Nanobody design against a Ktedonobacter response regulator

The target is a response regulator transcription factor from Ktedonobacter, possibly a single domain of it: MTFRQNALDPLSAREQDVLHLLTRGASNQDIAEALTVTTDTIKHHVANILSKLEVTNRTQAVARARALGLLSQGE

The starting nanobody, numbered sequentially along the chain, is: EVQLVESGGGLVQPGGSLRLSCAASGFTSNNAIMSWVRQAPGKGLEWVSYIDLDSGYSNYADSVKGRFTISRDNSKNTLYLQMNSLRAEDTASYYCARVELTSSSSTVWGQGTLVTVSS

Predicted complex (target, then binder):
């Protein structure tokens, strides 16, 4: 998987919130409850995050986010 | 038994301030997200803010950003919402909610506290 820091689209504020919660192991339903939106809305945010991070699944998204320093409590 | 109890609501003039509290009891860890959610009369639920109890990471709805501040004191199991520069459109019942990030995941809601912003 190729790292392209300078070519990445920035995450929106909402996408940053969703990514933070993904790294905490939250399910789409947990995130939807925390942000008071539907799970379909969360699925759309997750898809956008995957596209912007140039990865194909949530595990890769978490790993990429930690490598890029995008998380305030990144592990 | 787990419980969330909000307090601090009331009547305030436009431009005024209020501080809401949400006292939590019966929880065994800080592996959770807490949110403030409001419901204006005749309207649906509107997310206001959340905080990750472990890290302190937080964010706000655009409509309140810069005016409201979420915080928590884990030693007192209490969540706060400092509301400044209040406007009529902030009139609502304010609820705190706690999303447990355990394998069985669950959400607990308080009963709400009414905030009325009116001259």
């Amino acid at each position: 998987m190729t790292f392209r820091q300078n070519a990445l689209d920035p995450l929106s504020a909402r996408e940053q919130d969703v990514l933070h919660l993904l790294t905490r192991g939250a399910s789409n339903q947990d995130i939807a409850e925390a942000l008071t939106v539907t799970t379909d809305t969360i699925k759309h945010h997750v898809a956008n995050i995957l596209s912007k991070l140039e990865v194909t699944n949530r595990t890769q998204a978490v790993a990429r986010a930690r490598a890029l320093g995008l998380l305030s409590q990144g592990e | 038994e787990v419980q969330l109890v909000e307090s601090g609501g009331g009547l305030v003039q436009p431009g005024g301030s209020l501080r809401l509290s949400c006292a939590a009891s019966g929880f065994t860890s800080n592996n959770a997200i807490m949110s403030w959610v409001r419901q204006a009369p005749g309207k649906g639920l509107e997310w206001v803010s959340y905080i990750d109890l472990d890290s302190g990471y937080s964010n706000y709805a655009d409509s309140v950003k810069g005016r409201f501040t979420i915080s928590r004191d884990n030693s007192k199991n209490t969540l706060y919402l400092q509301m400044n520069s209040l406007r009529a459109e902030d009139t609502a019942s304010y609820y705190c909610a706690r999303v447990e990030l355990t394998s069985s995941s669950s959400t607990v809601w308080g009963q709400g506290t009414l905030v009325t912003v009116s001259s």

All structures here are computed, and every verdict on binding is a prediction from the modelled interface rather than a measurement.

The first step, Asp52Gln/Glu100Arg in the binder, is strongly disfavored by the calculation. In CDR2, Asp52 forms a hydrogen bond to target His20 and a salt bridge with target Arg24, while Glu100 only grazes target Asp30. The variant cannot be placed reliably on the target. Losing the salt bridge is a plausible cause, though Arg100 may contribute.

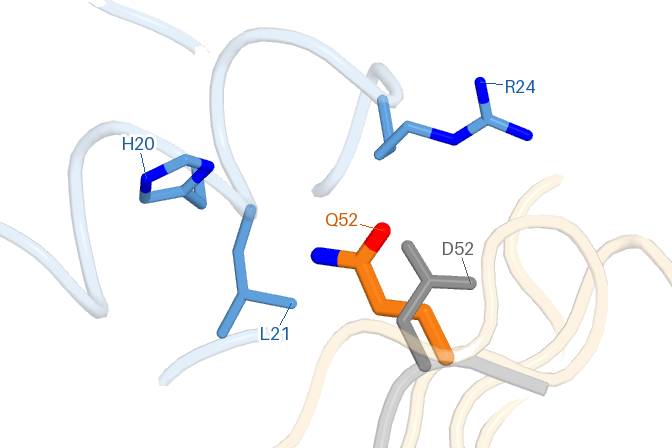
Asp52Gln beside target His20, Leu21 and Arg24, with the old side chain gray, the new one orange and target residues blue. Only one of the repeated predictions is pictured each time, with dashes for its possible hydrogen bonds; some don't hold up in repeat predictions, and the text doesn't count them.

With Asn31Lys/Leu101Glu, the binder is much less likely to bind, by the model. Asn31 in CDR1 hydrogen-bonds to target Arg24, and Leu101 in CDR3 rests against target Arg24, Ala26 and Asp30. No dependable binding geometry remains, perhaps because the lysine meets that arginine and the glutamate meets that aspartate.

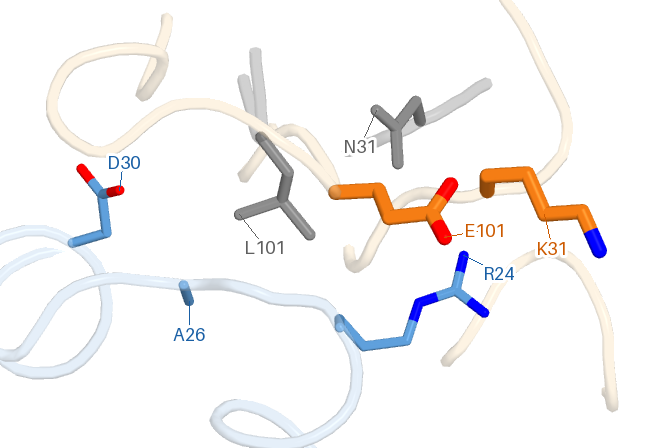
Leu101Glu and Asn31Lys with target Arg24, Ala26 and Asp30.

Ile33Gly/Ser105Gly is computed to be highly unfavorable. Ile33 makes hydrophobic contact with target Leu21 and Ala34, and Ser105 hydrogen-bonds to target Asp30. The glycines remove both side chains and may loosen their loops, which could explain why the binder's position becomes uncertain.

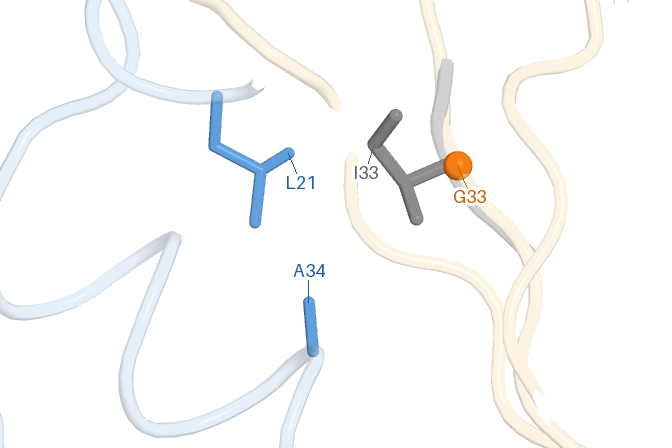
Ile33Gly with target Leu21 and Ala34.

The calculation strongly disfavors Ser35Asn/Ser105Tyr. Both serines make hydrogen bonds, Ser35 to the backbone of target Ala34 and Ser105 to target Asp30. No convincing complex emerges, suggesting that at least one site cannot accommodate its larger side chain, even a polar one.

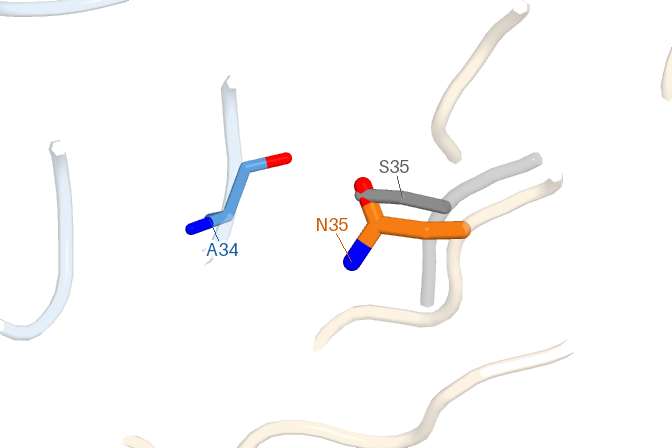
Ser35Asn with target Ala34.

Under Asn30Gly/Ser35Tyr, the modelled interface deteriorates sharply. Asn30 only brushes target Arg24, so suspicion falls on position 35, where a bulky ring replaces a small residue bonded to the target backbone. Crowding is only an inference, since the variant has no reliable placement.

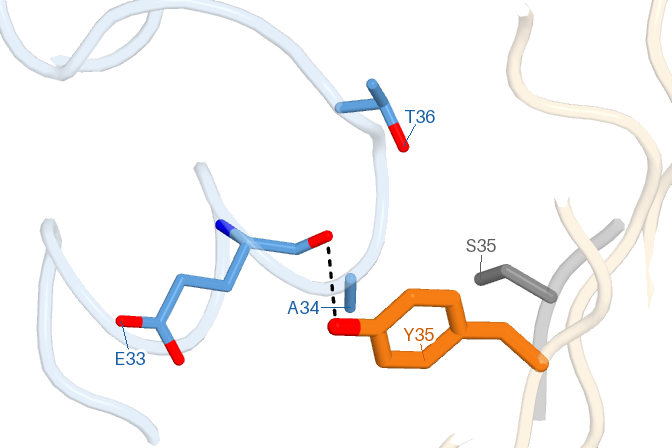
Ser35Tyr with target Glu33, Ala34 and Thr36.

Ala32Trp/Ser105Glu is computed to be very unfavorable. Trp32, like the alanine, hardly reaches target Arg24. Glu105 loses the serine's hydrogen bond to target Asp30, and binder Leu101 loses contact with target Ala26 and Asp30. Repulsion between the carboxylates may displace CDR3. The starting design remains the parent sequence, on which the next replacements are made.

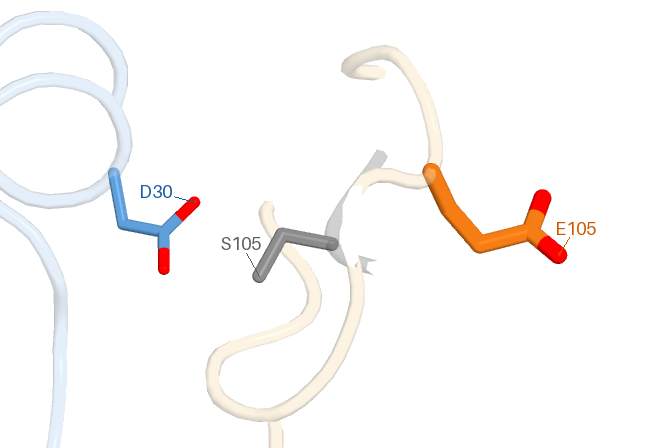
Ser105Glu with target Asp30.

Asp54Tyr/Ser55Asp is favored by the calculation. Tyr54 lies against target Arg24, which Asp54 scarcely reached, and an aromatic ring offers arginine a broad surface. Position 55 stays peripheral, grazing target His20 and Gln73 as serine, and target His20, Gly74 and Glu75 as aspartate. The step does not separate their effects, and both replacements enter the parent sequence.

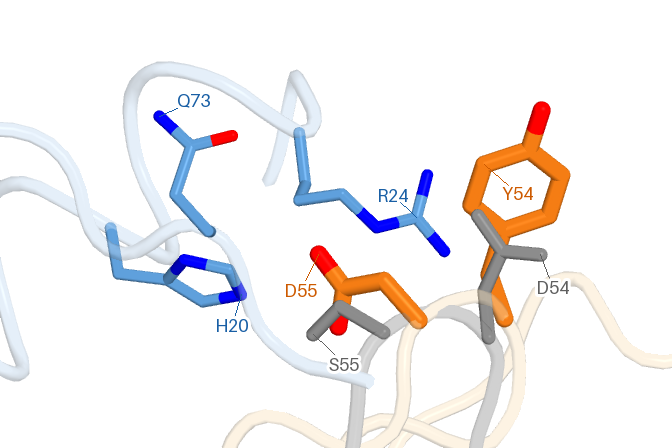
Ser55Asp and Asp54Tyr with target His20, Arg24 and Gln73.

With Gly56Leu/Tyr57Asp, the modelled interface deteriorates. Position 56 makes no lasting target contact in either form. Tyr57 lies against target His20 and Ser72, whereas Asp57 keeps only the histidine. The smaller contact surface may be responsible, as may a leucine restricting the loop's backbone.

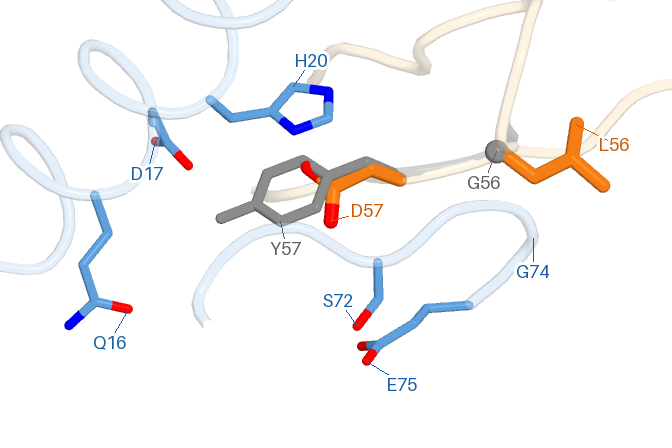
Tyr57Asp and Gly56Leu with target residues including Asp17, His20 and Ser72.

Tyr50Gly/Glu100Asp is disfavored by the calculation. Glycine gives up the tyrosine's hydrogen bond to target Asp17 and its packing against target Asp17 and Leu35. Position 100 still only skims target Asp30, but binder Ser105 loses its bond to that residue. Binder Tyr57 now touches and hydrogen-bonds to target Asp17, apparently without making up for the losses.

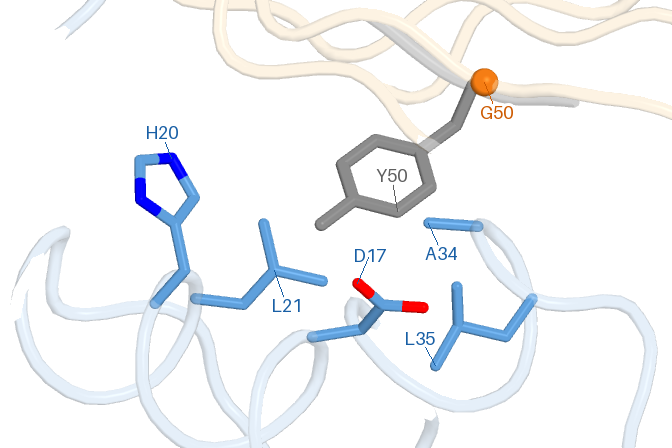
Tyr50Gly with target Asp17, His20, Leu21, Ala34 and Leu35.

Tyr57Asp/Leu101Ile leaves the nanobody much less likely to bind, by the model. Asp57 again loses target Ser72. Ile101 keeps target Arg24 and Ala26 but trades target Asp30 for Gly25. Branching nearer the backbone may suit this site less well, although the isoleucine's share of the loss is unknown.

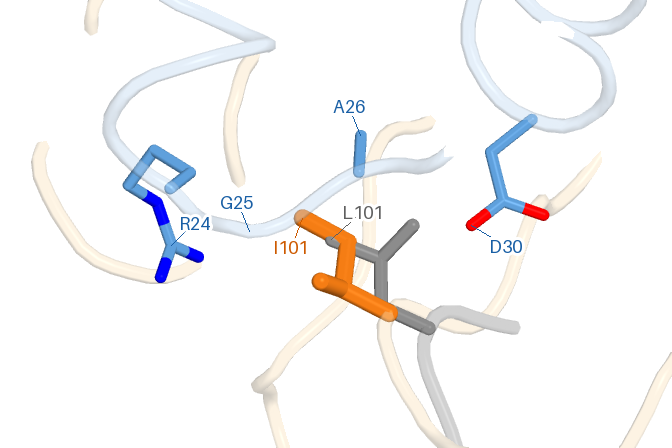
Leu101Ile with target Arg24, Gly25, Ala26 and Asp30.

The next step, Tyr54Glu/Ser58Thr, is computed to be strongly unfavorable. Glu54 keeps the contact with target Arg24 and adds a salt bridge, while neither residue at 58 consistently meets the target. The contacts do not explain this result.

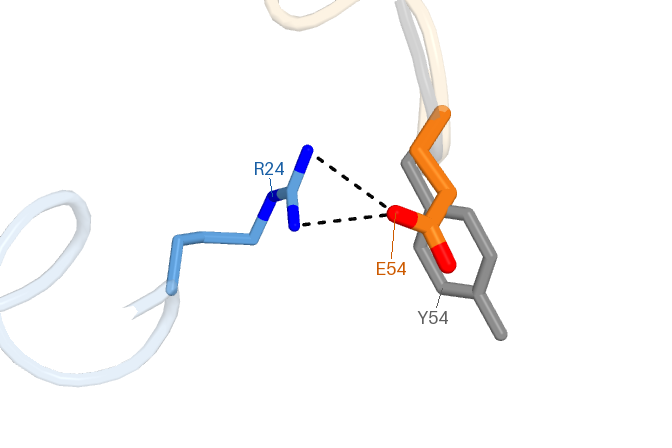
Tyr54Glu with target Arg24.

The modelled interface deteriorates greatly with Gly56Ser/Leu101Asn. Position 56 remains out of contact. Asn101 hydrogen-bonds to the backbone of target Arg24 and Ala26, but retains only the alanine among the leucine's packing partners. These bonds, and a new contact between binder Tyr50 and target Leu21, may not repay the lost packing and the cost of stripping water from an amide.

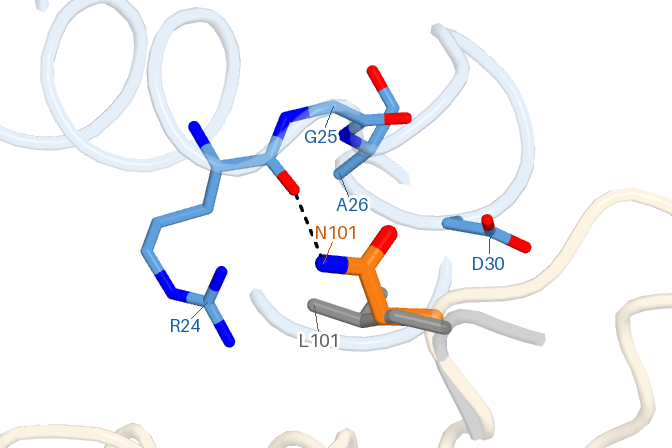
Leu101Asn with target Arg24, Gly25, Ala26 and Asp30.

Tyr57Leu/Leu101Phe is heavily disfavored by the calculation. Leu57 keeps target His20 and loses target Ser72, while Phe101 meets the same target residues as the leucine before it. Hydrophobic character alone seems insufficient at one or both positions.

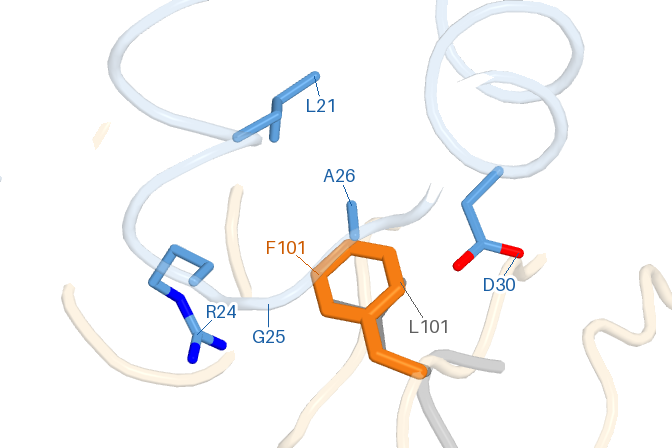
Leu101Phe with target Leu21, Arg24, Gly25, Ala26 and Asp30.

With Tyr50Phe/Tyr54Lys, the modelled interface improves. Phe50 still lies against target Asp17 and Leu35 but lacks the hydroxyl that bonded to the aspartate. Binder Tyr57 takes over that bond and gains packing there, so the carboxylate keeps a partner. Lys54 stays against target Arg24 despite their like charges. The exchange around target Asp17 is a plausible source of the gain, but neither replacement is tested alone. Both pass into the parent sequence.

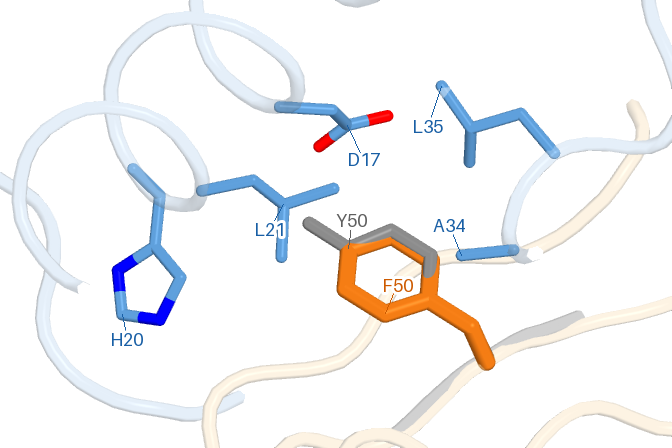
Tyr50Phe with target Asp17, His20, Leu21, Ala34 and Leu35.

Ser58Arg/Leu101Phe is computed to be unfavorable. Arg58 reaches target Glu75, where the serine had no stable partner, and Phe101 adds target Leu21 to the leucine's contacts. These additions do not account for the decline, though the ring may fit less comfortably than leucine.

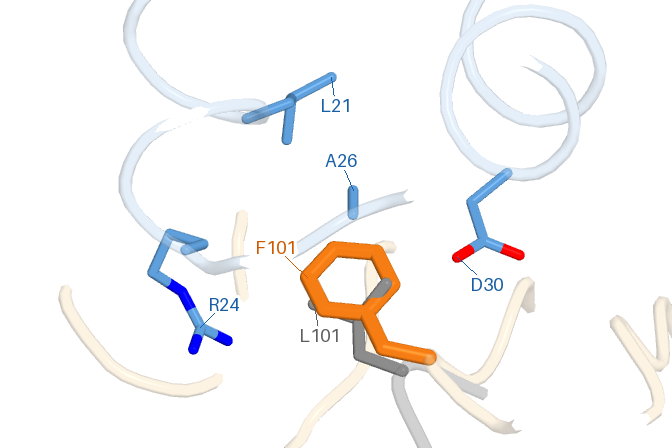
Leu101Phe with target Leu21, Arg24, Ala26 and Asp30.

By the model, Tyr57Asn/Val99Ile is far less likely to bind. Asn57 retains target His20 but loses target Ser72 and both the packing and the hydrogen bond at target Asp17. Ile99 meets target Asp30, Glu33 and Ala34 just as valine does. The visible losses point to position 57, without excluding crowding at 99.

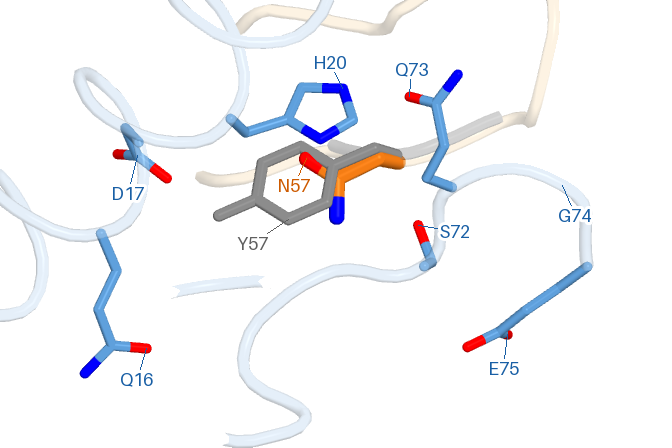
Tyr57Asn with target residues including Asp17, His20 and Ser72.

The calculation strongly disfavors Ile33Glu/Phe50Asp. In the parent sequence, Ile33 covers target Leu21 and Ala34, and Phe50 covers target Asp17 and Leu35. The variant finds no trustworthy docking position, probably because it brings carboxylates to a largely nonpolar patch bordered by an acid.

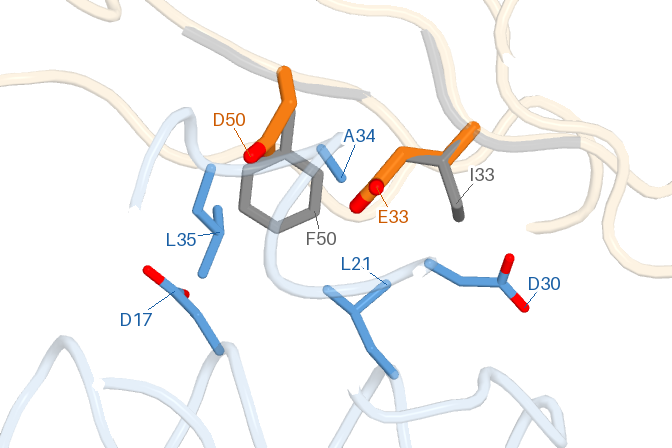
Phe50Asp and Ile33Glu laid onto the earlier design's pose, with target Asp17, Leu21, Asp30, Ala34 and Leu35.

Asn30Gly/Phe50Tyr is disfavored by the calculation. Gly30 loses a faint contact with target Arg24. Tyr50 reclaims the hydrogen bond to target Asp17, and binder Tyr57 loses its bond and packing there. This supports the idea that the tyrosines compete for the aspartate, although the glycine may also carry a cost.

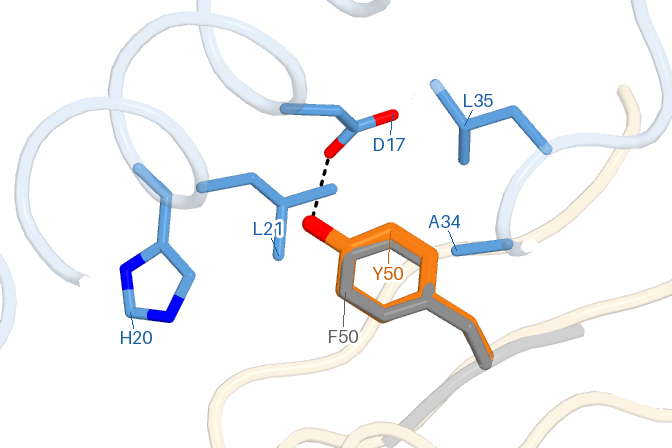
Phe50Tyr with target Asp17, His20, Leu21, Ala34 and Leu35.

Under Asp52Tyr/Asn59His, the modelled interface deteriorates. His59 preserves the asparagine's hydrogen bond and packing at target Asp17. Tyr52 still touches target Arg24 but forfeits the salt bridge and the bond to target His20. Binder Asn31 and Lys54 let go of the arginine, while binder Asp55 forms a salt bridge with it and Tyr57 leans against it. Binder Phe50 also gains target Leu21. The rearrangement seems to compensate only partly.

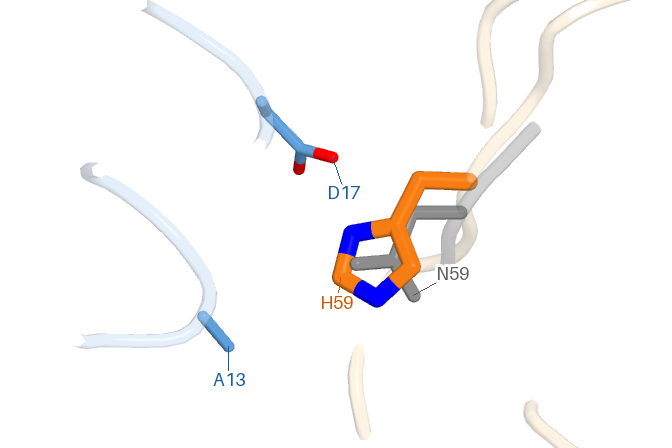
Asn59His with target Ala13 and Asp17.

The best design overall carries Tyr50Phe/Asp54Lys/Ser55Asp. It is strongly favored over the start by the calculation, and its interface is predicted with confidence. Its sequence is: EVQLVESGGGLVQPGGSLRLSCAASGFTSNNAIMSWVRQAPGKGLEWVSFIDLKDGYSNYADSVKGRFTISRDNSKNTLYLQMNSLRAEDTASYYCARVELTSSSSTVWGQGTLVTVSS

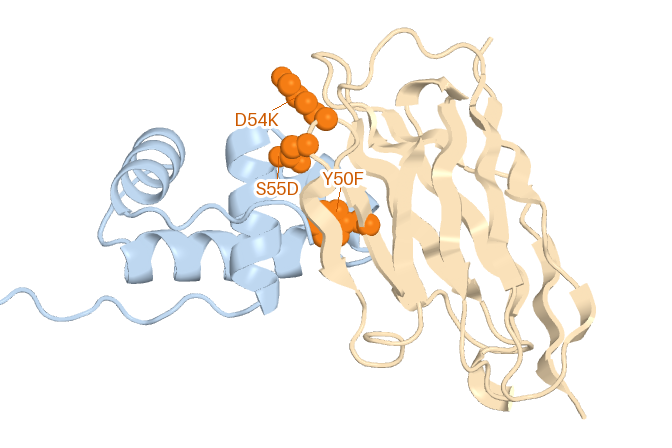
The final complex, with the target pale blue, the binder pale orange and side chains that differ from the start as orange spheres.

The predictions favor a nonpolar center over target Leu21, Ala34 and Leu35, supplied by binder Ile33, Phe50 and Val99. Framework residues Leu45 and Trp47, which are never varied, extend the contact to target Thr36 and Arg14. Target Asp17 is best served by hydrogen bonds from binder Tyr57 and Asn59, beside a ring without a hydroxyl at 50. Around target Arg24, the favored binder has an acid at 52 that also bonds to target His20, a neutral hydrogen-bonding residue at 31, and leucine at 101. Tyrosine and lysine at binder position 54 both occur in favored steps, with aspartate at 55, and small serines suit the hydrogen bonds from 35 and 105.

Because all replacements come in pairs, advice on single positions is inferred. With that limit, the predictions argue against glycine or acids at binder positions 33 and 50, larger side chains at 35 and 105, and replacing Asp52, Tyr57 or Leu101. An added salt bridge, hydrogen bond or packing contact is not enough by itself to improve predicted binding.